# Reading the interface between a minibinder and a GNAT toxin

The surface this binder covers belongs to a bacterial GNAT-family toxin from a toxin-antitoxin system. It combines helices, strands and loops, with oily and aromatic patches lying among charged side chains. The binder is a 74-residue miniprotein that meets it with two helices.

Target sequence: MSTNYIDCQLLNKMERQPSFSSFDCGDPFLDSFAPKKLANADANNDSRVYVAVDGDIGVGYATMKVFMLSNDEYKILSGKYPRQVPVVMLDQIAVDKAYQGKGIGKRLMRKVLEATVLVNELAAAKGLALWAHPRAKDFYESLGFEAIPDATKQVQDVELTLMFIHVETILDALK

Starting binder sequence: SEKLKKESKEIVEYYKELGEKYAKLYDEAVAELEKAGGKSEELKKRIKELDEILDEGPQVMGPFMLFMELMEEQ

A model of the two together, with the target as the first chain:
């Protein structure tokens, strides 16, 4: 099968749900989540989901939600900012192995960045946050994220670091 | 660098094995609960614990798999 363009769309705006039953990004946690929990997370307003589709087949996705980060604990923003900082949190982003290397991951990330700007316009958000594995920190810094010192959490066998990009930086990057 | 690529692939393999392990344990616990007619509080608790572990994996691997994809493009 040959396709020259893979569209990225909000799941809750689609007339038909794409299938993730064959989704294989190379990680069993993500490969299991996509067919089992992704649609319900969106339907229950636990997350919003962008999907990349090839016809009716889901070939990539990103999940995001609104979230409140503790500024008292992590000092995410300098100066006199509120104790709780409203952000958009990116939880998951993955692309099927057969579709990797085609820019789909970058398009999904761009959609999440654009959504963060919209959330700020409608209900306020200071930016976009994610939790990064130590080996991915430099990569996310190259995208404009800043590692927040001392904002870490232990998940399974790894300590993740909070990464944050200000909505103003997003606006400059999207021009 | 080639060292970063190798180390990152080892991380992916570690979580692949971990994810396969917990997915199997979850499926087995669900099957056992069905055999018990849905009436084992111990199995319900175990299923909930395994489900929480499975939900944690995407927190580690979601942003990491994007990094892996784009690093391989280099």
């Amino acid at each position: 099968m040959s396709t020259n363009y893979i569209d990225c769309q909000l799941l809750n705006k689609m007339e038909r749900q794409p299938s993730f039953s064959s989704f294989d990004c190379g990680d069993p946690f993500l490969d299991s989540f996509a067919p089992k929990k992704l649609a319900n997370a969106d339907a229950n307003n636990d997350s919003r989901v962008y999907v990349a589709v090839d016809g009716d087949i889901g070939v990539g996705y990103a999940t995001m939600k609104v979230f409140m980060l503790s500024n008292d604990e992590y000092k995410i923003l300098s100066g006199k900012y509120p104790r709780q900082v409203p952000v958009v949190m990116l939880d998951q982003i993955a692309v099927d192995k057969a579709y990797q290397g085609k820019g789909i991951g970058k398009r999904l990330m761009r959609k999440v960045l654009e959504a963060t700007v919209l959330v700020n316009e409608l209900a306020a958000a200071k930016g976009l946050a994610l939790w990064a594995h130590p080996r991915a920190k430099d990569f996310y810094e190259s995208l404009g994220f800043e590692a927040i010192p001392d904002a870490t959490k232990q998940v399974q066998d790894v300590e993740l670091t909070l990464m944050f990009i200000h909505v103003e930086t997003i606006l400059d990057a999207l021009k | 660098s080639e060292k970063l690529k190798k180390e990152s692939k080892e991380i992916v393999e570690y979580y692949k094995e971990l994810g396969e392990k917990y997915a199997k344990l979850y499926d087995e616990a669900v099957a056992e609960l069905e055999k018990a007619g849905g009436k084992s509080e111990e199995l319900k608790k175990r299923i909930k614990e395994l489900d929480e572990i499975l939900d944690e994996g995407p927190q580690v691997m979601g942003p990491f798999m994007l990094f892996m994809e784009l690093m391989e493009e280099q």

Every structure and outcome here is a computer's prediction, and none comes from an experiment. Each round mutates the incumbent, the best design so far, and compares the variant with it. Mutated positions always belong to the binder.

## Round 1: Y15->K

Q: Y15, in the binder's first helix, rests against the target's F29. Is Y15->K harmful or helpful?

A: Very harmful, according to the prediction, so the starting design remains the incumbent. The lysine hydrogen-bonds to target Q156 but leaves F29. The binder also loses Y14's hydrogen bond to target D157 and M65's contact with target G26. A new polar bond is probably poor payment for an aromatic ring against a phenylalanine.

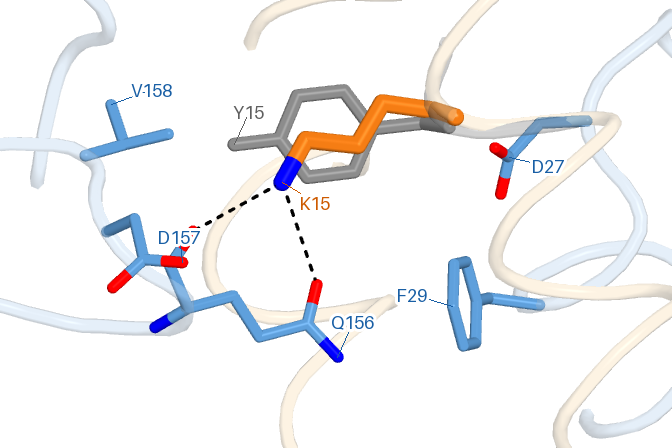
Y15->K near target D27, F29, Q156, D157 and V158, with the old side chain in gray, the new one in orange and target residues in blue. Here and below, any dashes link polar atoms that lie close in one sampled model; a bond that most other predictions lack is treated as absent in the text.

## Round 2: P63->S and F64->L

Q: In the second helix, P63 touches target Y140 and hydrogen-bonds to it through the backbone, while F64 lies against target H133, R135 and A136. Should P63->S with F64->L be avoided?

A: Yes, predicted binding drops sharply, and the pair is discarded. The variant cannot be placed on the target with confidence, so its contacts are unknown. Losing nonpolar surface at adjacent positions may undermine the fit, but neither mutation can be blamed individually.

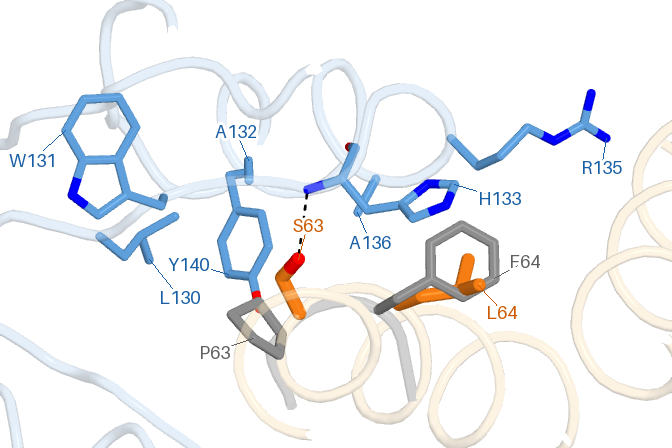
P63->S and F64->L beside target L130, W131, H133, R135, A136 and Y140.

## Round 3: L66->I

Q: L66, in the second helix, sits among target I93, G105, F139 and Y140. Is the L66->I variant a gain, a loss or neutral for binding?

A: A predicted loss, leaving the incumbent in place. Isoleucine keeps I93 and G105 but misses both aromatic residues, and binder M65 slips off target G26. Isoleucine branches closer to the backbone than leucine does, which likely leaves the far part of this pocket unfilled.

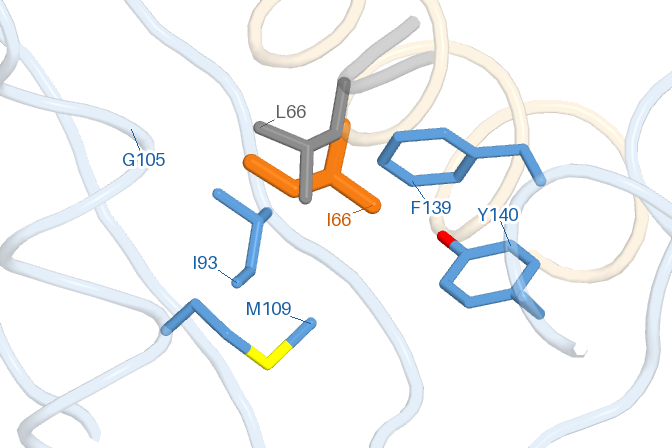
L66->I among target I93, G105, M109, F139 and Y140.

## Round 4: F67->W

Q: The next residue, F67, contacts target R135, A136 and F139. Could F67->W give the binder a tighter hold?

A: No, the modelled hold is much looser, and F67 stays. Tryptophan still meets A136 and F139 but loses R135. Its larger ring system may be unable to settle where the phenyl ring does.

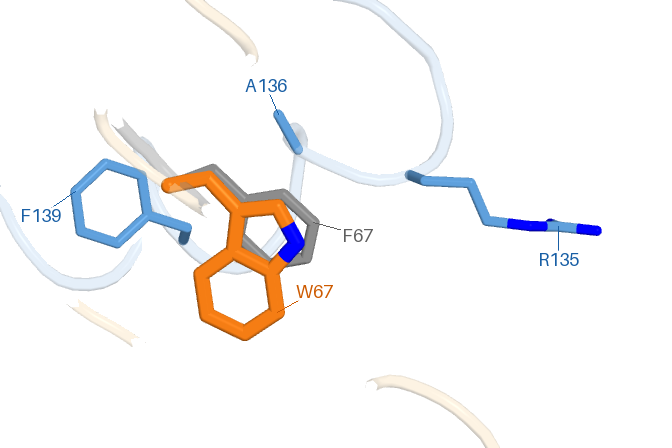
F67->W beside target R135, A136 and F139.

## Round 5: L4->F

Q: L4, near the start of the first helix, only grazes target R135. Does L4->F cost anything in binding?

A: No real cost; predicted binding holds about level, and the incumbent is retained. Phenylalanine makes fuller contact with R135, while binder M65 loses target G26. Extra contact at this edge of the interface seems to count for little.

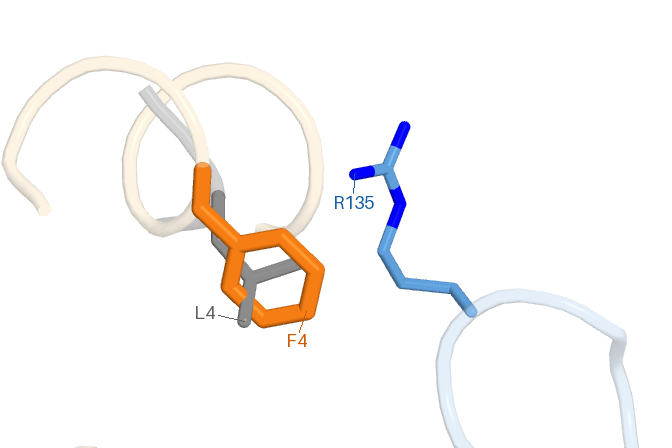
L4->F next to target R135.

## Round 6: Y15->E

Q: The incumbent still has Y15 against target F29. Is Y15->E harmful or helpful?

A: Harmful, by the computed result, so tyrosine stays. Glutamate gives up F29 and puts a negative charge near target D27. The second helix also rearranges its contacts: binder V60, G62 and E69 gain interactions, while I53, D55 and E56 lose some. Charge repulsion may contribute, but lysine fares poorly here too, so the likely common cause is the missing ring.

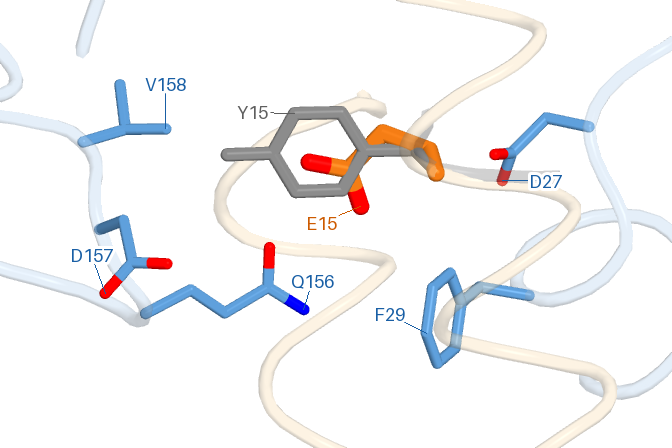
Y15->E near target D27, F29, Q156, D157 and V158.

## Round 7: Y14->L and D55->Y

Q: Y14, in the first helix, hydrogen-bonds to target D157. D55, in the second, lies against target K37 and forms a salt bridge with it. Should Y14->L with D55->Y be avoided?

A: Yes, binding is expected to fall steeply, and neither mutation is kept. L14 finds no lasting partner, and Y55 meets target F33 instead of K37. Binder Y15 also replaces V60 against target V158. Giving up both the hydrogen bond and the salt bridge plausibly outweighs the new packing, though their separate costs are unknown.

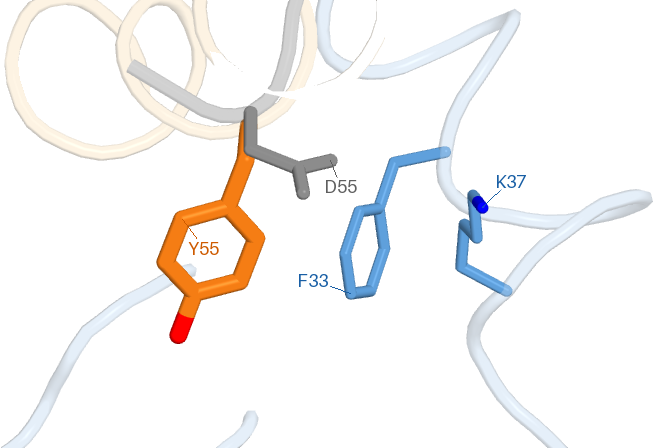
D55->Y with target F33 and K37.

## Round 8: L18->I

Q: L18, in the first helix, also leans on target F29. Would you label L18->I a gain, a loss or neutral?

A: A computed loss, so leucine remains. Isoleucine still touches F29, and the contacts offer no explanation. Its weaker preference for helices is one possibility.

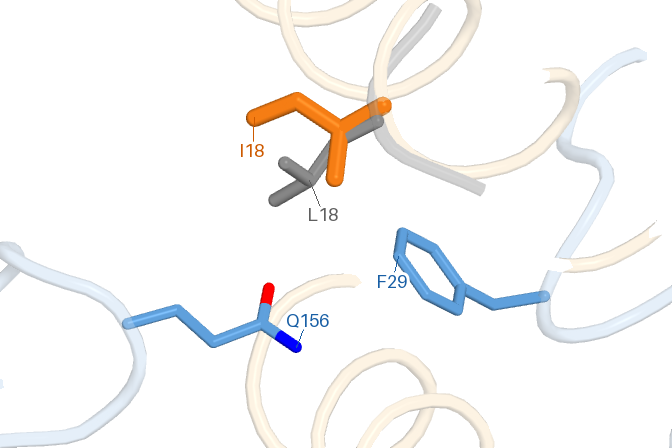
L18->I near target F29 and Q156.

## Round 9: L66->F

Q: L66 still occupies the pocket formed by target I93, G105, F139 and Y140. Could L66->F tighten the binder's hold?

A: Yes, a tighter hold is predicted, and this variant becomes the incumbent. Phenylalanine keeps all of leucine's partners and also reaches target M109. Together with the isoleucine result, this suggests a pocket that rewards nonpolar reach, with an aromatic lining that suits another ring.

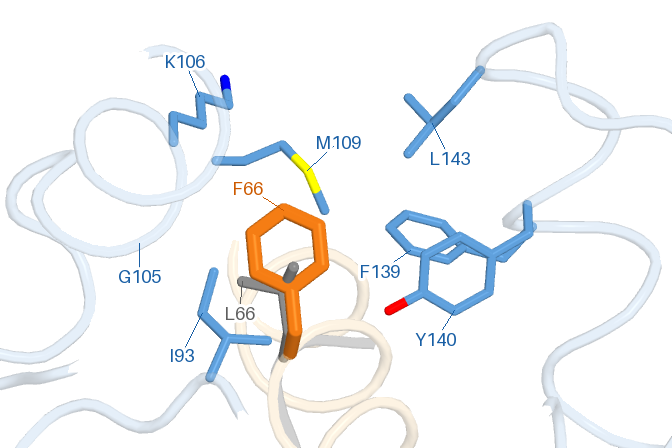
L66->F among target I93, G105, K106, M109, F139, Y140 and L143.

## Round 10: D51->E

Q: D51, in the second helix, forms a salt bridge with target K37. Does D51->E cost anything in binding?

A: Yes, some predicted binding is lost, and aspartate stays. Glutamate has the same charge but makes no stable contact with the target. Binder D55 also stops packing against K37, and E20 leaves target P28. The extra methylene group probably puts the charge out of position.

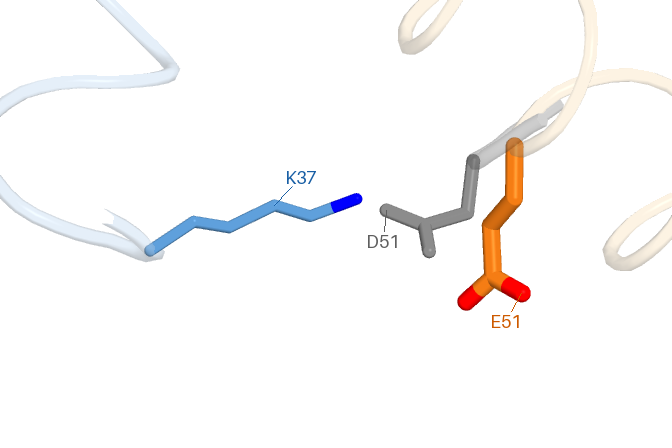
D51->E beside target K37.

## Round 11: G19->N

Q: G19, in the first helix, just brushes target P28 and F29. Is G19->N harmful or helpful?

A: Strongly harmful in the prediction, and the incumbent stands. Asparagine presses against both residues. Binder G62 gains a backbone hydrogen bond to target I93, and F66 reaches target K106. However, binder E20, D55 and P58 lose packing with target P28, K37 and F33, respectively. Glycine probably allows a close approach that the added side chain obstructs.

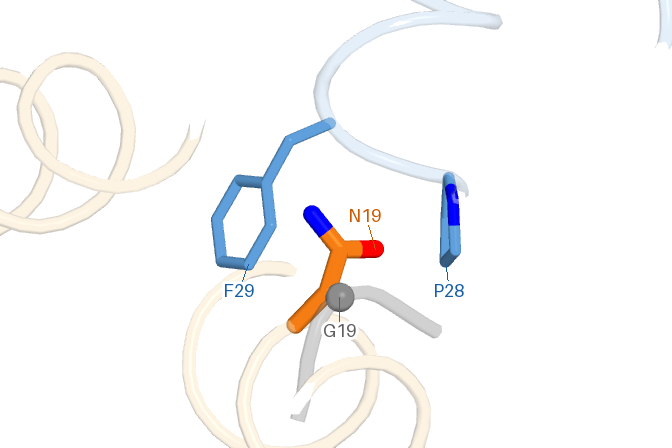
G19->N facing target P28 and F29.

## Round 12: M61->D and L70->Q

Q: In the second helix, M61 touches target D27 and L30, and L70 touches target K106 and F139. Should M61->D with L70->Q be avoided?

A: Yes, modelled binding falls a long way, and both are dropped. No reliable bound arrangement emerges. Both mutations make a nonpolar contact residue polar, and the aspartate could repel target D27, but these are inferences about a pair that is only tested together.

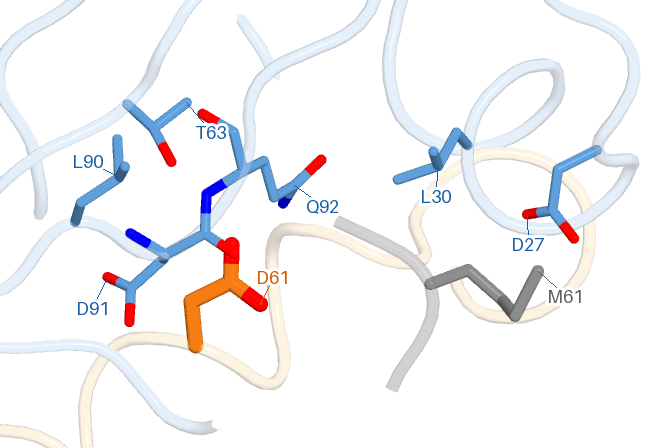
M61->D laid onto the incumbent's pose, near target D27, L30, T63, L90, D91 and Q92.

## Round 13: L54->V

Q: L54 lies against target F29 from the second helix. Is L54->V a gain, a loss or neutral?

A: A predicted loss, so L54 is retained. Valine hardly reaches F29. It is oily like leucine, but seems too short to cover the ring.

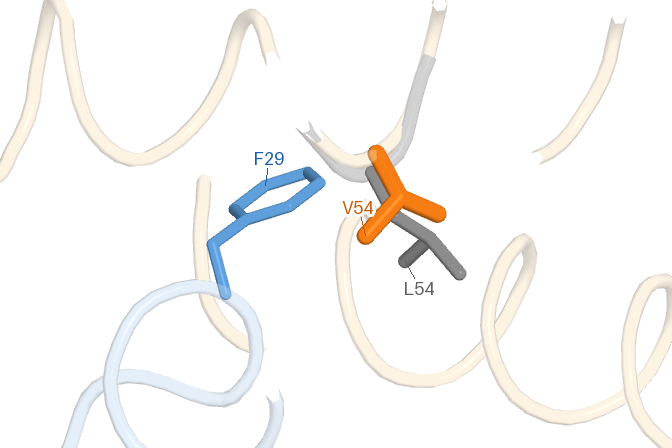
L54->V beside target F29.

## Round 14: A23->V

Q: A23, in the first helix, has no consistent contact with the target. Could A23->V give a tighter hold?

A: Yes, the computed hold is tighter, and the new incumbent carries V23 along with F66. Valine lightly touches target P28 and S32. It may close a small gap, although such faint contacts are only a partial explanation.

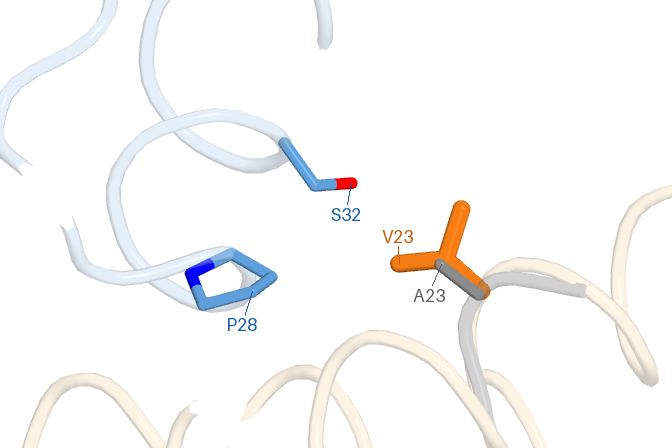
A23->V near target P28 and S32.

## Round 15: E7->F and V23->A

Q: In the first helix, E7 forms a salt bridge with target R135, and V23 skims target P28 and S32. Does E7->F with V23->A cost anything?

A: Yes, a great deal of predicted binding is lost, so E7 and V23 stay. F7 lies against R135 but cannot pair with its charge, and A23 falls out of contact. Reversing the previous round's gain likely accounts for some of the drop, and the broken salt bridge may add to it.

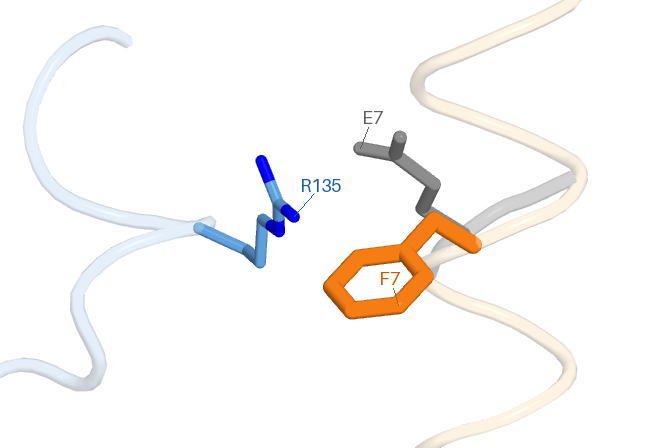
E7->F next to target R135.

## Round 16: P58->A and P63->V

Q: In the second helix, P58 contacts target F29, L30, F33 and Q92, while P63 touches target Y140 and hydrogen-bonds to it through the backbone. Is P58->A with P63->V harmful or helpful?

A: Helpful, the prediction says, and both mutations enter the incumbent. A58 only grazes F29, L30 and Q92. V63 keeps both interactions with Y140 and adds target L90, I93 and L130.

Elsewhere, binder V23 settles against target P28, Y26 meets target K36, and G62 forms a backbone hydrogen bond with target I93. Binder Y14 and I53 lose their hydrogen bonds to target D157 and Q156, and M61 leaves target L30. Valine may fill an oily recess, and removing prolines may ease the backbone, but the gain belongs to the pair.

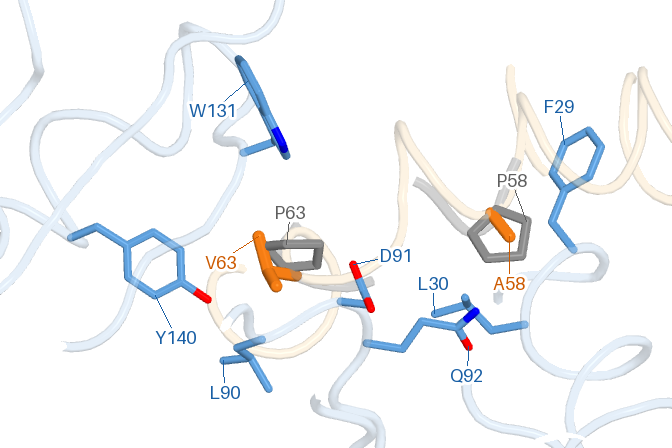
P63->V and P58->A with target F29, L30, L90, D91, Q92, W131 and Y140.

## The resulting design

The best design overall carries A23->V, P58->A, P63->V and L66->F. It is predicted to bind far better than the starting design, and its interface is modelled with confidence.

Final binder sequence: SEKLKKESKEIVEYYKELGEKYVKLYDEAVAELEKAGGKSEELKKRIKELDEILDEGAQVMGVFMFFMELMEEQ

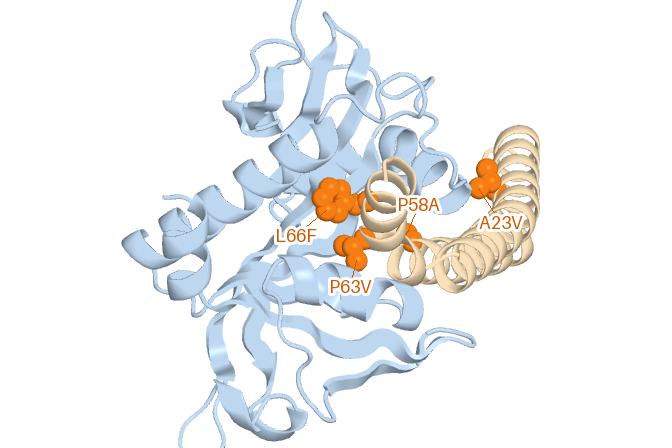
The whole final complex, with the target in pale blue, the binder in pale orange and the side chains that differ from the start as orange spheres.

## What this target wants from a binder

The predictions favor a well-fitted nonpolar core on the second helix. Phenylalanine at binder position 66 suits the pocket around target I93, M109, F139 and Y140 better than leucine or isoleucine, and position 67 prefers phenylalanine to tryptophan. Valine at 63 reaches target L90, I93 and L130, though its benefit is seen only with alanine at 58. Binder M61, F64 and L70 are worth keeping, on the evidence of paired mutations.

Around target P28 and F29, the predictions favor tyrosine at binder position 15, leucines at 18 and 54, glycine at 19 and valine at 23. Among the charged contacts, they favor the short aspartate at 51 for target K37. Less directly, they support keeping binder D55 near that lysine and E7 opposite target R135.

The changes to avoid are a charge at 15, added bulk at 19 or 67, and early-branching replacements for leucine at 18, 54 or 66. On this surface, the shape and reach of a side chain appear to matter as much as its chemical class.